Student: The target is RNA polymerase subunit sigma-70 from Oscillospiraceae: MDRLVRKAQSGDKAAFVRLIEENQLSMYRAAKAILHQEADVEDAVQEAICRAFDKLCTLRKVKFFKTWLTRIVINCCYDILRQQKGLYPLDVLPEEPREEDMDTPLDVQQALKALSENDRLILTLFYLNDLPVKEIARLLSITEGAAKMRLSSGRKRFREIISAREEAGSQWQR

The starting design is an 80-residue minibinder: MTREELNRLYAIKARSARRAYRAVQRQDVEEAVRGYLSLDPEEARNVSPKEKEYMRLILAYLIDPGLLEYSRRLARRAAR

Modelled complex:
């Protein structure tokens, strides 16, 4: 879709809207892996769209558009988390259970919470967003070797969670 | 373009896309979980095409349940 990116860079608003529409699921998924509240996910994606519109002209290699957009989403998510930490002293930030959005089923929430945030993010980026490990390493500011190790460990932990749920007879209620 | 104009254009497109969205069904994830756990250790370790297919379904089921409500909220904001 490099031609569509170039059209949007030249000021074509319809091309930009189409780019976002084709990537909105990827943006949502990345934000959901980091943020717990659906309202926060909404805010992060909205802010990322605005930042992408303002900064798209700075993207030099259009083939990296998906990775570039994902970085903006992740940055917006961490801005929200930092803003929430600013309500408490940094060295005394409480780990409170977040109030769950009524739209997220309890059983699914338990499975998601059993994964660490790092595991959720790397598994989402690799499996749902189809990013190569090299690009994931760039997004997370780690080496490619470290990204491979985190992906391997996250896959192992995820398999253990799924296996334990099946042995316990858990149902996949939404 | 203003933030409000971007939100309006996006919300209009989100309403159109909501009709096309299809969530992974519980039956599909249950089958994917059984398939995933039946993979031999090498397939499970090496990100085989089968492992990737099952993992995508399971992760999508876990991550996507709020997507329709997200789209509805955007559409409601644009209508105001």
């Amino acid at each position: 879709m490099d031609r569509l990116v170039r059209k949007a860079q030249s000021g074509d608003k319809a091309a930009f809207v189409r780019l976002i529409e084709e990537n909105q699921l990827s943006m949502y998924r990345a934000a959901k892996a980091i943020l717990h509240q659906e309202a926060d996910v909404e805010d992060a994606v909205q802010e990322a769209i605005c930042r992408a519109f303002d900064k798209l002209c700075t993207l030099r290699k259009v083939k990296f558009f998906k990775t570039w957009l994902t970085r903006i989403v992740i940055n917006c998510c961490y801005d929200i988390l930092r803003q929430q930490k600013g309500l408490y002293p940094l060295d005394v930030l409480p780990e409170e259970p977040r109030e769950e959005d009524m739209d997220t089923p309890l059983d699914v929430q338990q499975a998601l919470k059993a994964l660490s945030e790092n595991d959720r993010l790397i598994l989402t980026l690799f499996y749902l967003n189809d990013l190569p490990v090299k690009e994931i390493a760039r997004l997370l500011s780690i080496t490619e070797g470290a990204a491979k190790m985190r992906l391997s460990s996250g896959r192992k932990r995820f398999r253990e969670i799924i296996s334990a749920r099946e042995e316990a007879g858990s149902q996949w209620q939404r | 373009m203003t933030r409000e104009e971007l939100n309006r254009l996006y919300a209009i497109k989100a309403r159109s896309a909501r009709r096309a969205y299809r969530a992974v069904q519980r039956q599909d994830v249950e089958e994917a979980v059984r398939g995933y756990l039946s993979l031999d250790p090498e397939e499970a370790r090496n990100v085989s095409p089968k492992e990737k297919e099952y993992m995508r379904l399971i992760l999508a089921y876990l991550i996507d349940p709020g997507l329709l409500e997200y789209s509805r909220r955007l559409a409601r904001r644009a209508a105001r």

How does it sit?

Tutor: Binder helix 1 lies along target Phe16, Val17, Ile20 and Glu21. Helices 2 and 3 meet target Arg159 and Arg155, respectively, while helix 4 covers a hydrophobic patch around target Tyr127 and Phe158 and continues toward Tyr28. All structures and binding effects here are computed, not measured.

Student: With that as the parent sequence, what about Glu51 to Lys? This helix 4 glutamate hydrogen-bonds to target Tyr127 and forms a salt bridge with Arg155.

Tutor: Predicted affinity decreases sharply, and no reliable pose emerges. Reversing the charge probably turns attraction to target Arg155 into repulsion.

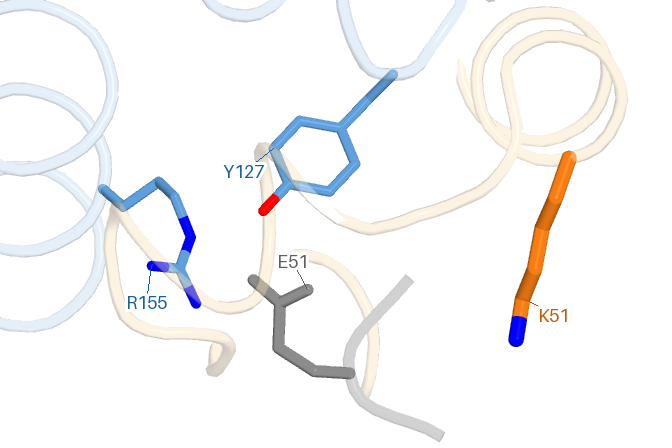
Glu51 to Lys overlaid on the parent pose, with the old side chain gray, the new one orange, and target Tyr127 and Arg155 blue. In every panel, a dashed line is a polar contact in that particular model; only those that persist from model to model count as bonds in the text.

Student: And Ala44 to Leu, in helix 3? The alanine's backbone hydrogen-bonds to target Arg155.

Tutor: The design ranks far lower and cannot be placed with confidence. A larger side chain may keep the backbone from approaching that arginine.

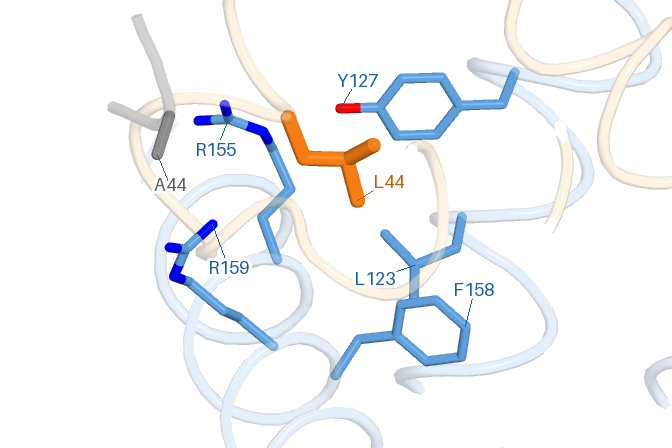
Ala44 to Leu overlaid on the parent pose, near target Arg155 and Arg159.

Student: Asp64 in helix 4 forms a salt bridge with target Arg29. What does Asp64 to Phe do?

Tutor: It is computed to be unfavorable. Phe64 only grazes the arginine, and some distant contacts disappear. The ring apparently offers little to replace the charge pair.

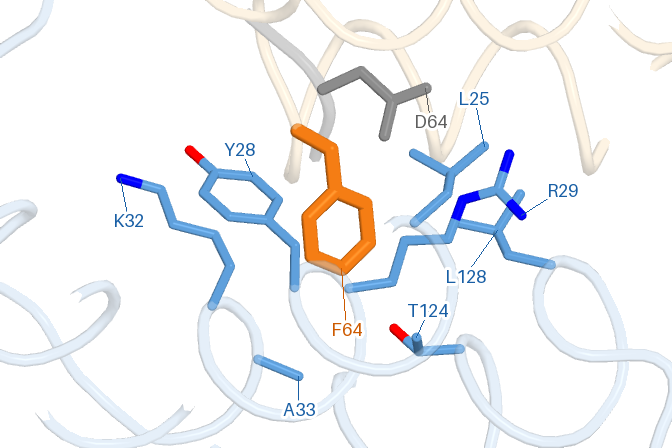
Asp64 to Phe, with target Tyr28, Arg29 and Lys32.

Student: What about Leu59 to Val? This helix 4 leucine nestles among target Leu123, Tyr127, Leu128 and Phe158.

Tutor: Predicted affinity decreases. The binder shifts, and Val59 keeps the other partners but loses target Phe158, suggesting that valine is too short to span the patch.

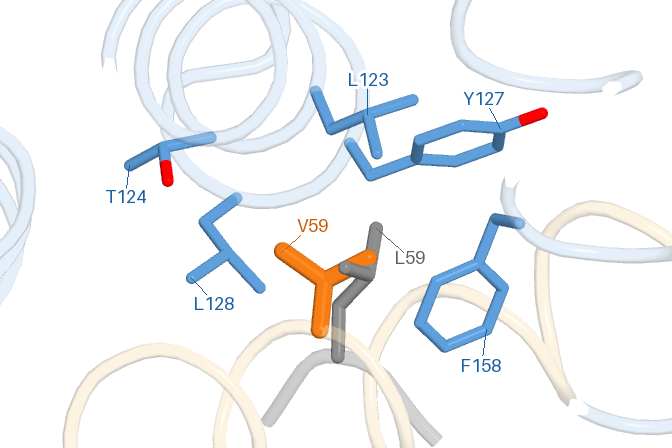
Leu59 to Val, with target Leu123, Tyr127, Leu128 and Phe158.

Student: Suppose Val29 to Thr comes with Leu62 to Phe. Both original residues touch target Trp172, and Leu62 also meets target Val108, Ala111, Leu112 and Phe158.

Tutor: That design ranks much lower. The pose moves, Thr29 has no lasting contact, and Phe62 retains only target Val108 and Leu112. Added polarity or a poorly fitting ring could be responsible.

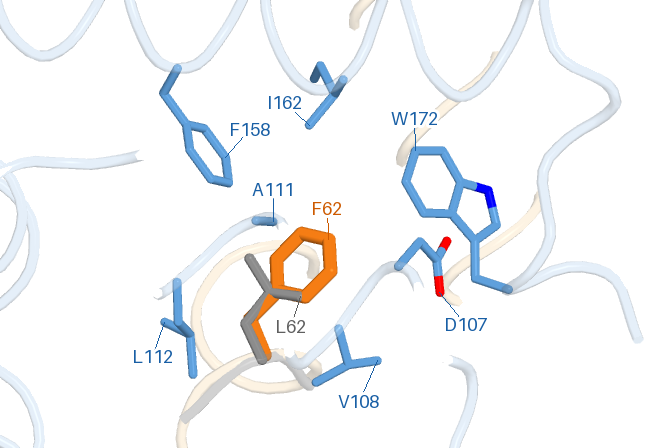
Leu62 to Phe, with target Val108, Leu112, Phe158 and Trp172.

Student: How about Tyr61 to Ile with Gly66 to Phe, in helix 4? Tyr61 rests against target Trp172 and Arg174 and hydrogen-bonds to the tryptophan's backbone, while Gly66 skims target Tyr28 and Glu38.

Tutor: The pair is computed to be strongly unfavorable, leaving the pose uncertain. Losing the tyrosine's contacts may hurt, as may adding bulk in place of glycine.

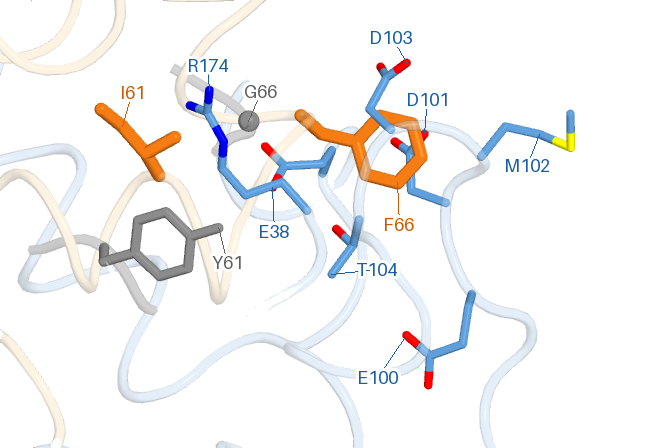
Tyr61 to Ile and Gly66 to Phe overlaid on the parent pose, near target Glu38 and Arg174.

Student: Further along that helix, Tyr70 contacts target Tyr28, Glu42 and Val45. What follows from Tyr70 to Phe?

Tutor: Predicted affinity decreases greatly, with no dependable placement. Only the hydroxyl is removed, which suggests a polar role, though the parent's contacts do not explain so large an effect.

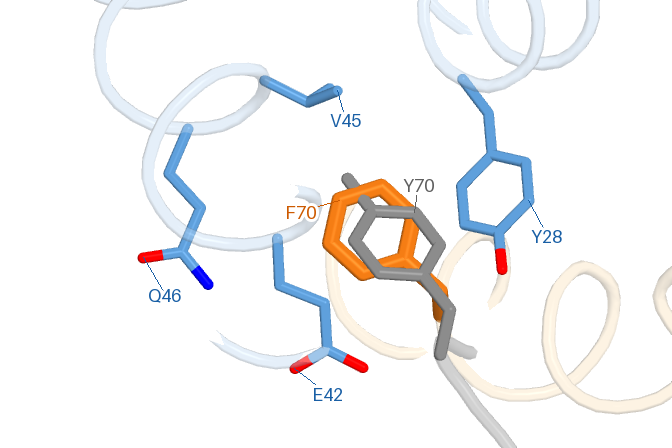
Tyr70 to Phe, with target Tyr28, Glu42, Val45 and Gln46.

Student: And Asn7 to Tyr with Glu51 to Phe? Asn7 in helix 1 brushes target Gln46, and Glu51 holds target Tyr127 and Arg155.

Tutor: Together they rank far lower, without a convincing pose. Losing the Glu51 salt bridge would fit the lysine result, but Tyr7 may contribute.

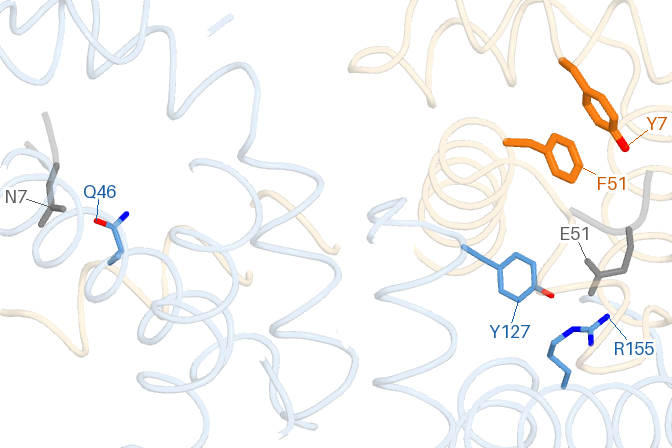
Asn7 to Tyr and Glu51 to Phe overlaid on the parent pose, near target Gln46, Tyr127 and Arg155.

Student: What about Ala44 to Thr with Asn46 to Gln? Ala44 has its backbone bond to target Arg155, which Asn46 lightly touches from a loop.

Tutor: This is computed to be highly unfavorable, and the binding mode is unresolved. As with leucine, position 44 may lack room, although the glutamine's effect cannot be separated.

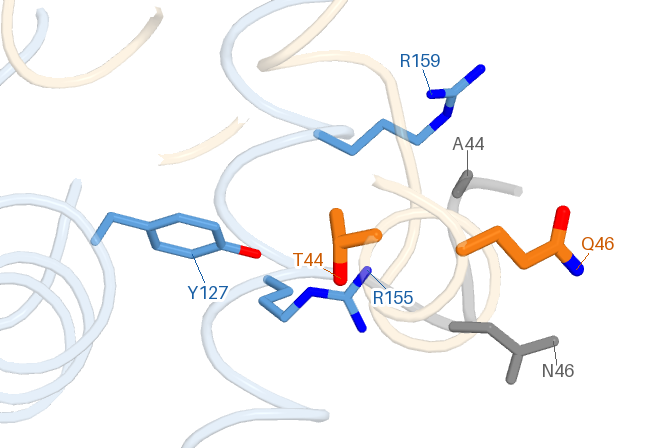
Ala44 to Thr and Asn46 to Gln overlaid on the parent pose, near target Arg155 and Arg159.

Student: What if Glu51 to Phe accompanies Leu62 to Ile? That alters the partner of target Tyr127 and Arg155, and the leucine against target Val108 and Phe158.

Tutor: Predicted affinity decreases steeply, and no pose is trustworthy. The missing glutamate is again a plausible cause, while isoleucine's different branching might also disturb packing.

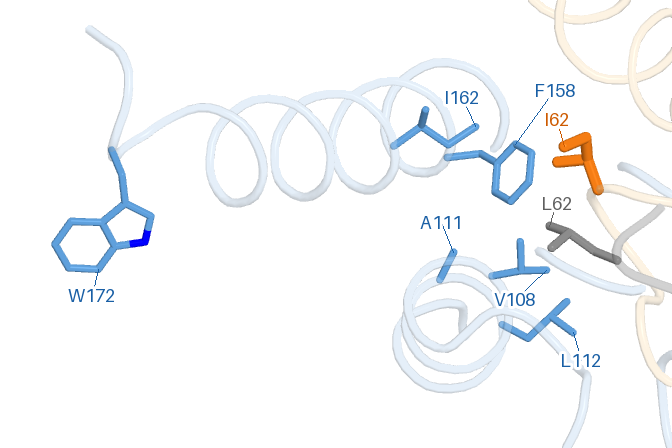
Leu62 to Ile, with target Val108, Leu112, Phe158 and Trp172.

Student: In helix 1, Lys13 lies against target Val17 and Glu21. How does Lys13 to Leu fare?

Tutor: It ranks far higher and becomes the parent sequence. Leu13 contacts target Ile20, Glu21 and Gln24, with a backbone hydrogen bond to Gln24. Binder Arg19 gains a salt bridge to target Glu21, while binder Arg3 loses its bridge to target Glu47. A compact nonpolar side chain probably settles better beside target Ile20.

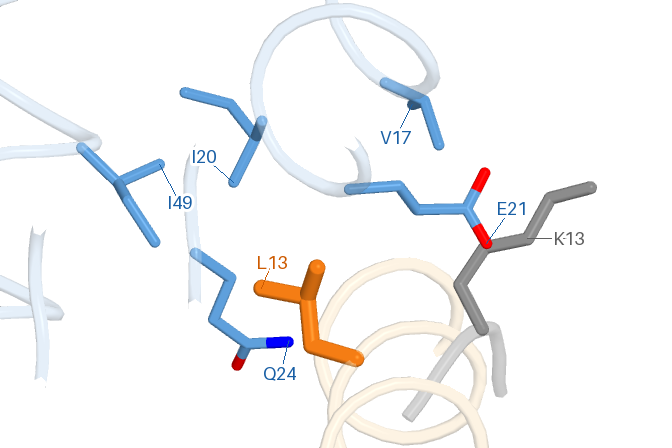
Lys13 to Leu, with target Val17, Ile20, Glu21 and Gln24.

Student: And Arg56 to Lys? This helix 4 arginine pairs with target Asp130 and hydrogen-bonds to the backbone of target Tyr127.

Tutor: Predicted affinity decreases markedly, and the binder has no reliable placement. Charge alone seems insufficient, perhaps because arginine's longer, forked side chain can engage both partners at once.

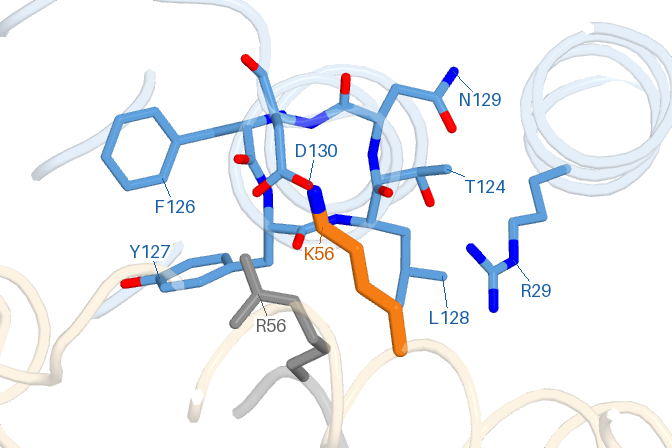
Arg56 to Lys overlaid on the parent pose, near target Tyr127 and Asp130.

Student: Glu69 in helix 4 now sits against target Glu38. What about Glu69 to Leu?

Tutor: The design ranks much lower, with an uncertain pose. The contacts do not explain this, since removing one of two neighboring acids would seem harmless.

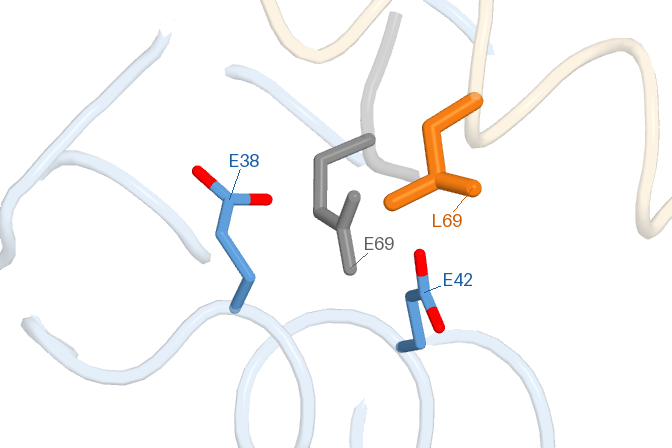
Glu69 to Leu, with target Glu38 and Glu42.

Student: How about Tyr36 to Trp with Met55 to Leu? Tyr36 in helix 2 leans on target Arg159 and makes a backbone hydrogen bond to it. Met55 in helix 4 touches target Leu123, Tyr127 and Phe158.

Tutor: The combination is computed to be very unfavorable. Trp36 adds target Phe158 and Ile162, Leu55 trades target Leu123 for Arg155, and binder Val47 and Glu51 lose some packing. Either substitution may unsettle its neighbors, so new contacts need not mean a better fit.

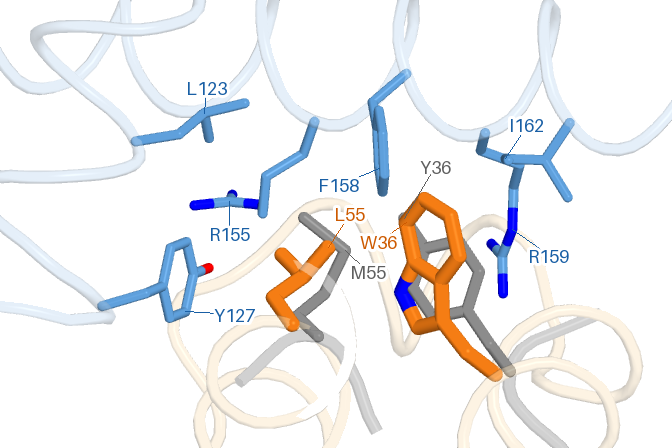
Tyr36 to Trp and Met55 to Leu, with target Tyr127, Phe158 and Arg159.

Student: And Leu6 to Tyr with Leu13 to Phe, in helix 1? Leu6 now just grazes target Cys50, while Leu13 meets target Ile20, Glu21 and Gln24.

Tutor: Predicted affinity decreases greatly. The binder shifts, and neither ring keeps a stable contact. One or both may be too bulky for this face of the helix.

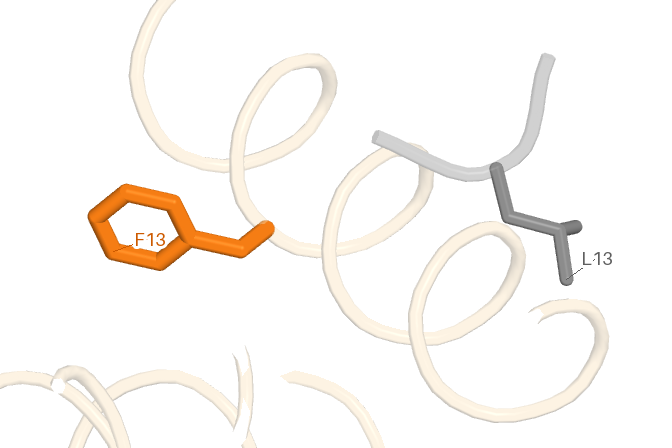
Leu13 to Phe, with the parent binder overlaid on the new pose.

Student: What about Leu13 to Val with Gln27 to Ile? Leu13 has those same partners, and Gln27 is in a loop with no persistent target contact.

Tutor: Predicted affinity increases, and both substitutions enter the parent sequence. Val13 touches target Gln24, and Ile27 has no steady partner. Binder Leu9 gains target Ile20, and binder Ser16 hydrogen-bonds to target Gln24 as binder Tyr70 loses its bond there. The smaller valine may let its neighbors approach, but neither substitution can be credited alone.

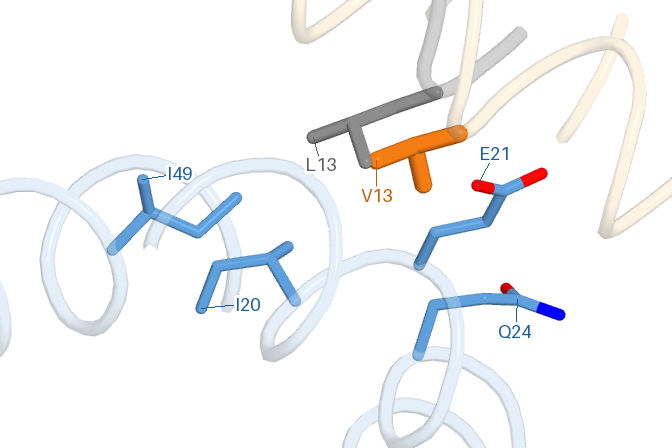
Leu13 to Val, with target Ile20, Glu21 and Gln24.

Student: And Arg56 to Ile with Leu59 to Ile? Arg56 still holds target Tyr127 and Asp130, and Leu59 covers target Leu123, Tyr127, Leu128 and Phe158.

Tutor: This ranks far lower and yields no credible pose. Isoleucine cannot replace arginine's polar bonds, and at position 59 it may fit poorly, like the similarly branched valine.

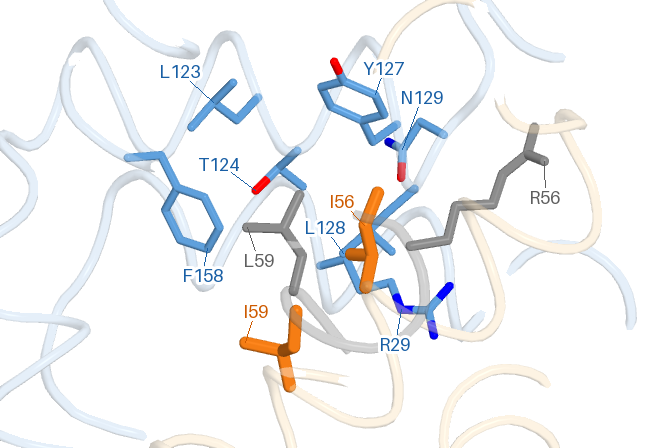
Arg56 to Ile and Leu59 to Ile overlaid on the parent pose, near target Tyr127, Leu128 and Phe158.

Student: Which design ranks highest overall?

Tutor: The one carrying Lys13 to Val and Gln27 to Ile, which ranks far higher than the start and has a confidently predicted interface: MTREELNRLYAIVARSARRAYRAVQRIDVEEAVRGYLSLDPEEARNVSPKEKEYMRLILAYLIDPGLLEYSRRLARRAAR

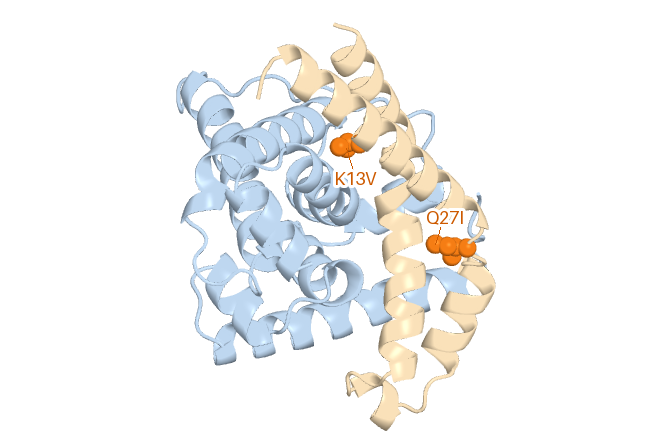
The final complex, with the target pale blue, the binder pale orange, and side chains that differ from the start as orange spheres.

Student: So what does this target want from a binder?

Tutor: The predictions favor a hydrophobic center on helix 4, with Met55, Leu59 and Leu62 against target Phe158, although only Leu59 is varied alone. Around it they favor charge pairs: binder Glu51 with target Arg155, binder Arg56 with target Asp130, and binder Asp64 with target Arg29. Elsewhere on the binder, they prefer leucine or valine at position 13, a small alanine at 44, and keeping Glu69 and Tyr70. They argue against breaking those salt bridges, shortening Leu59, adding bulky rings to helix 1, or assuming that lysine can stand in for Arg56 or phenylalanine for Tyr70.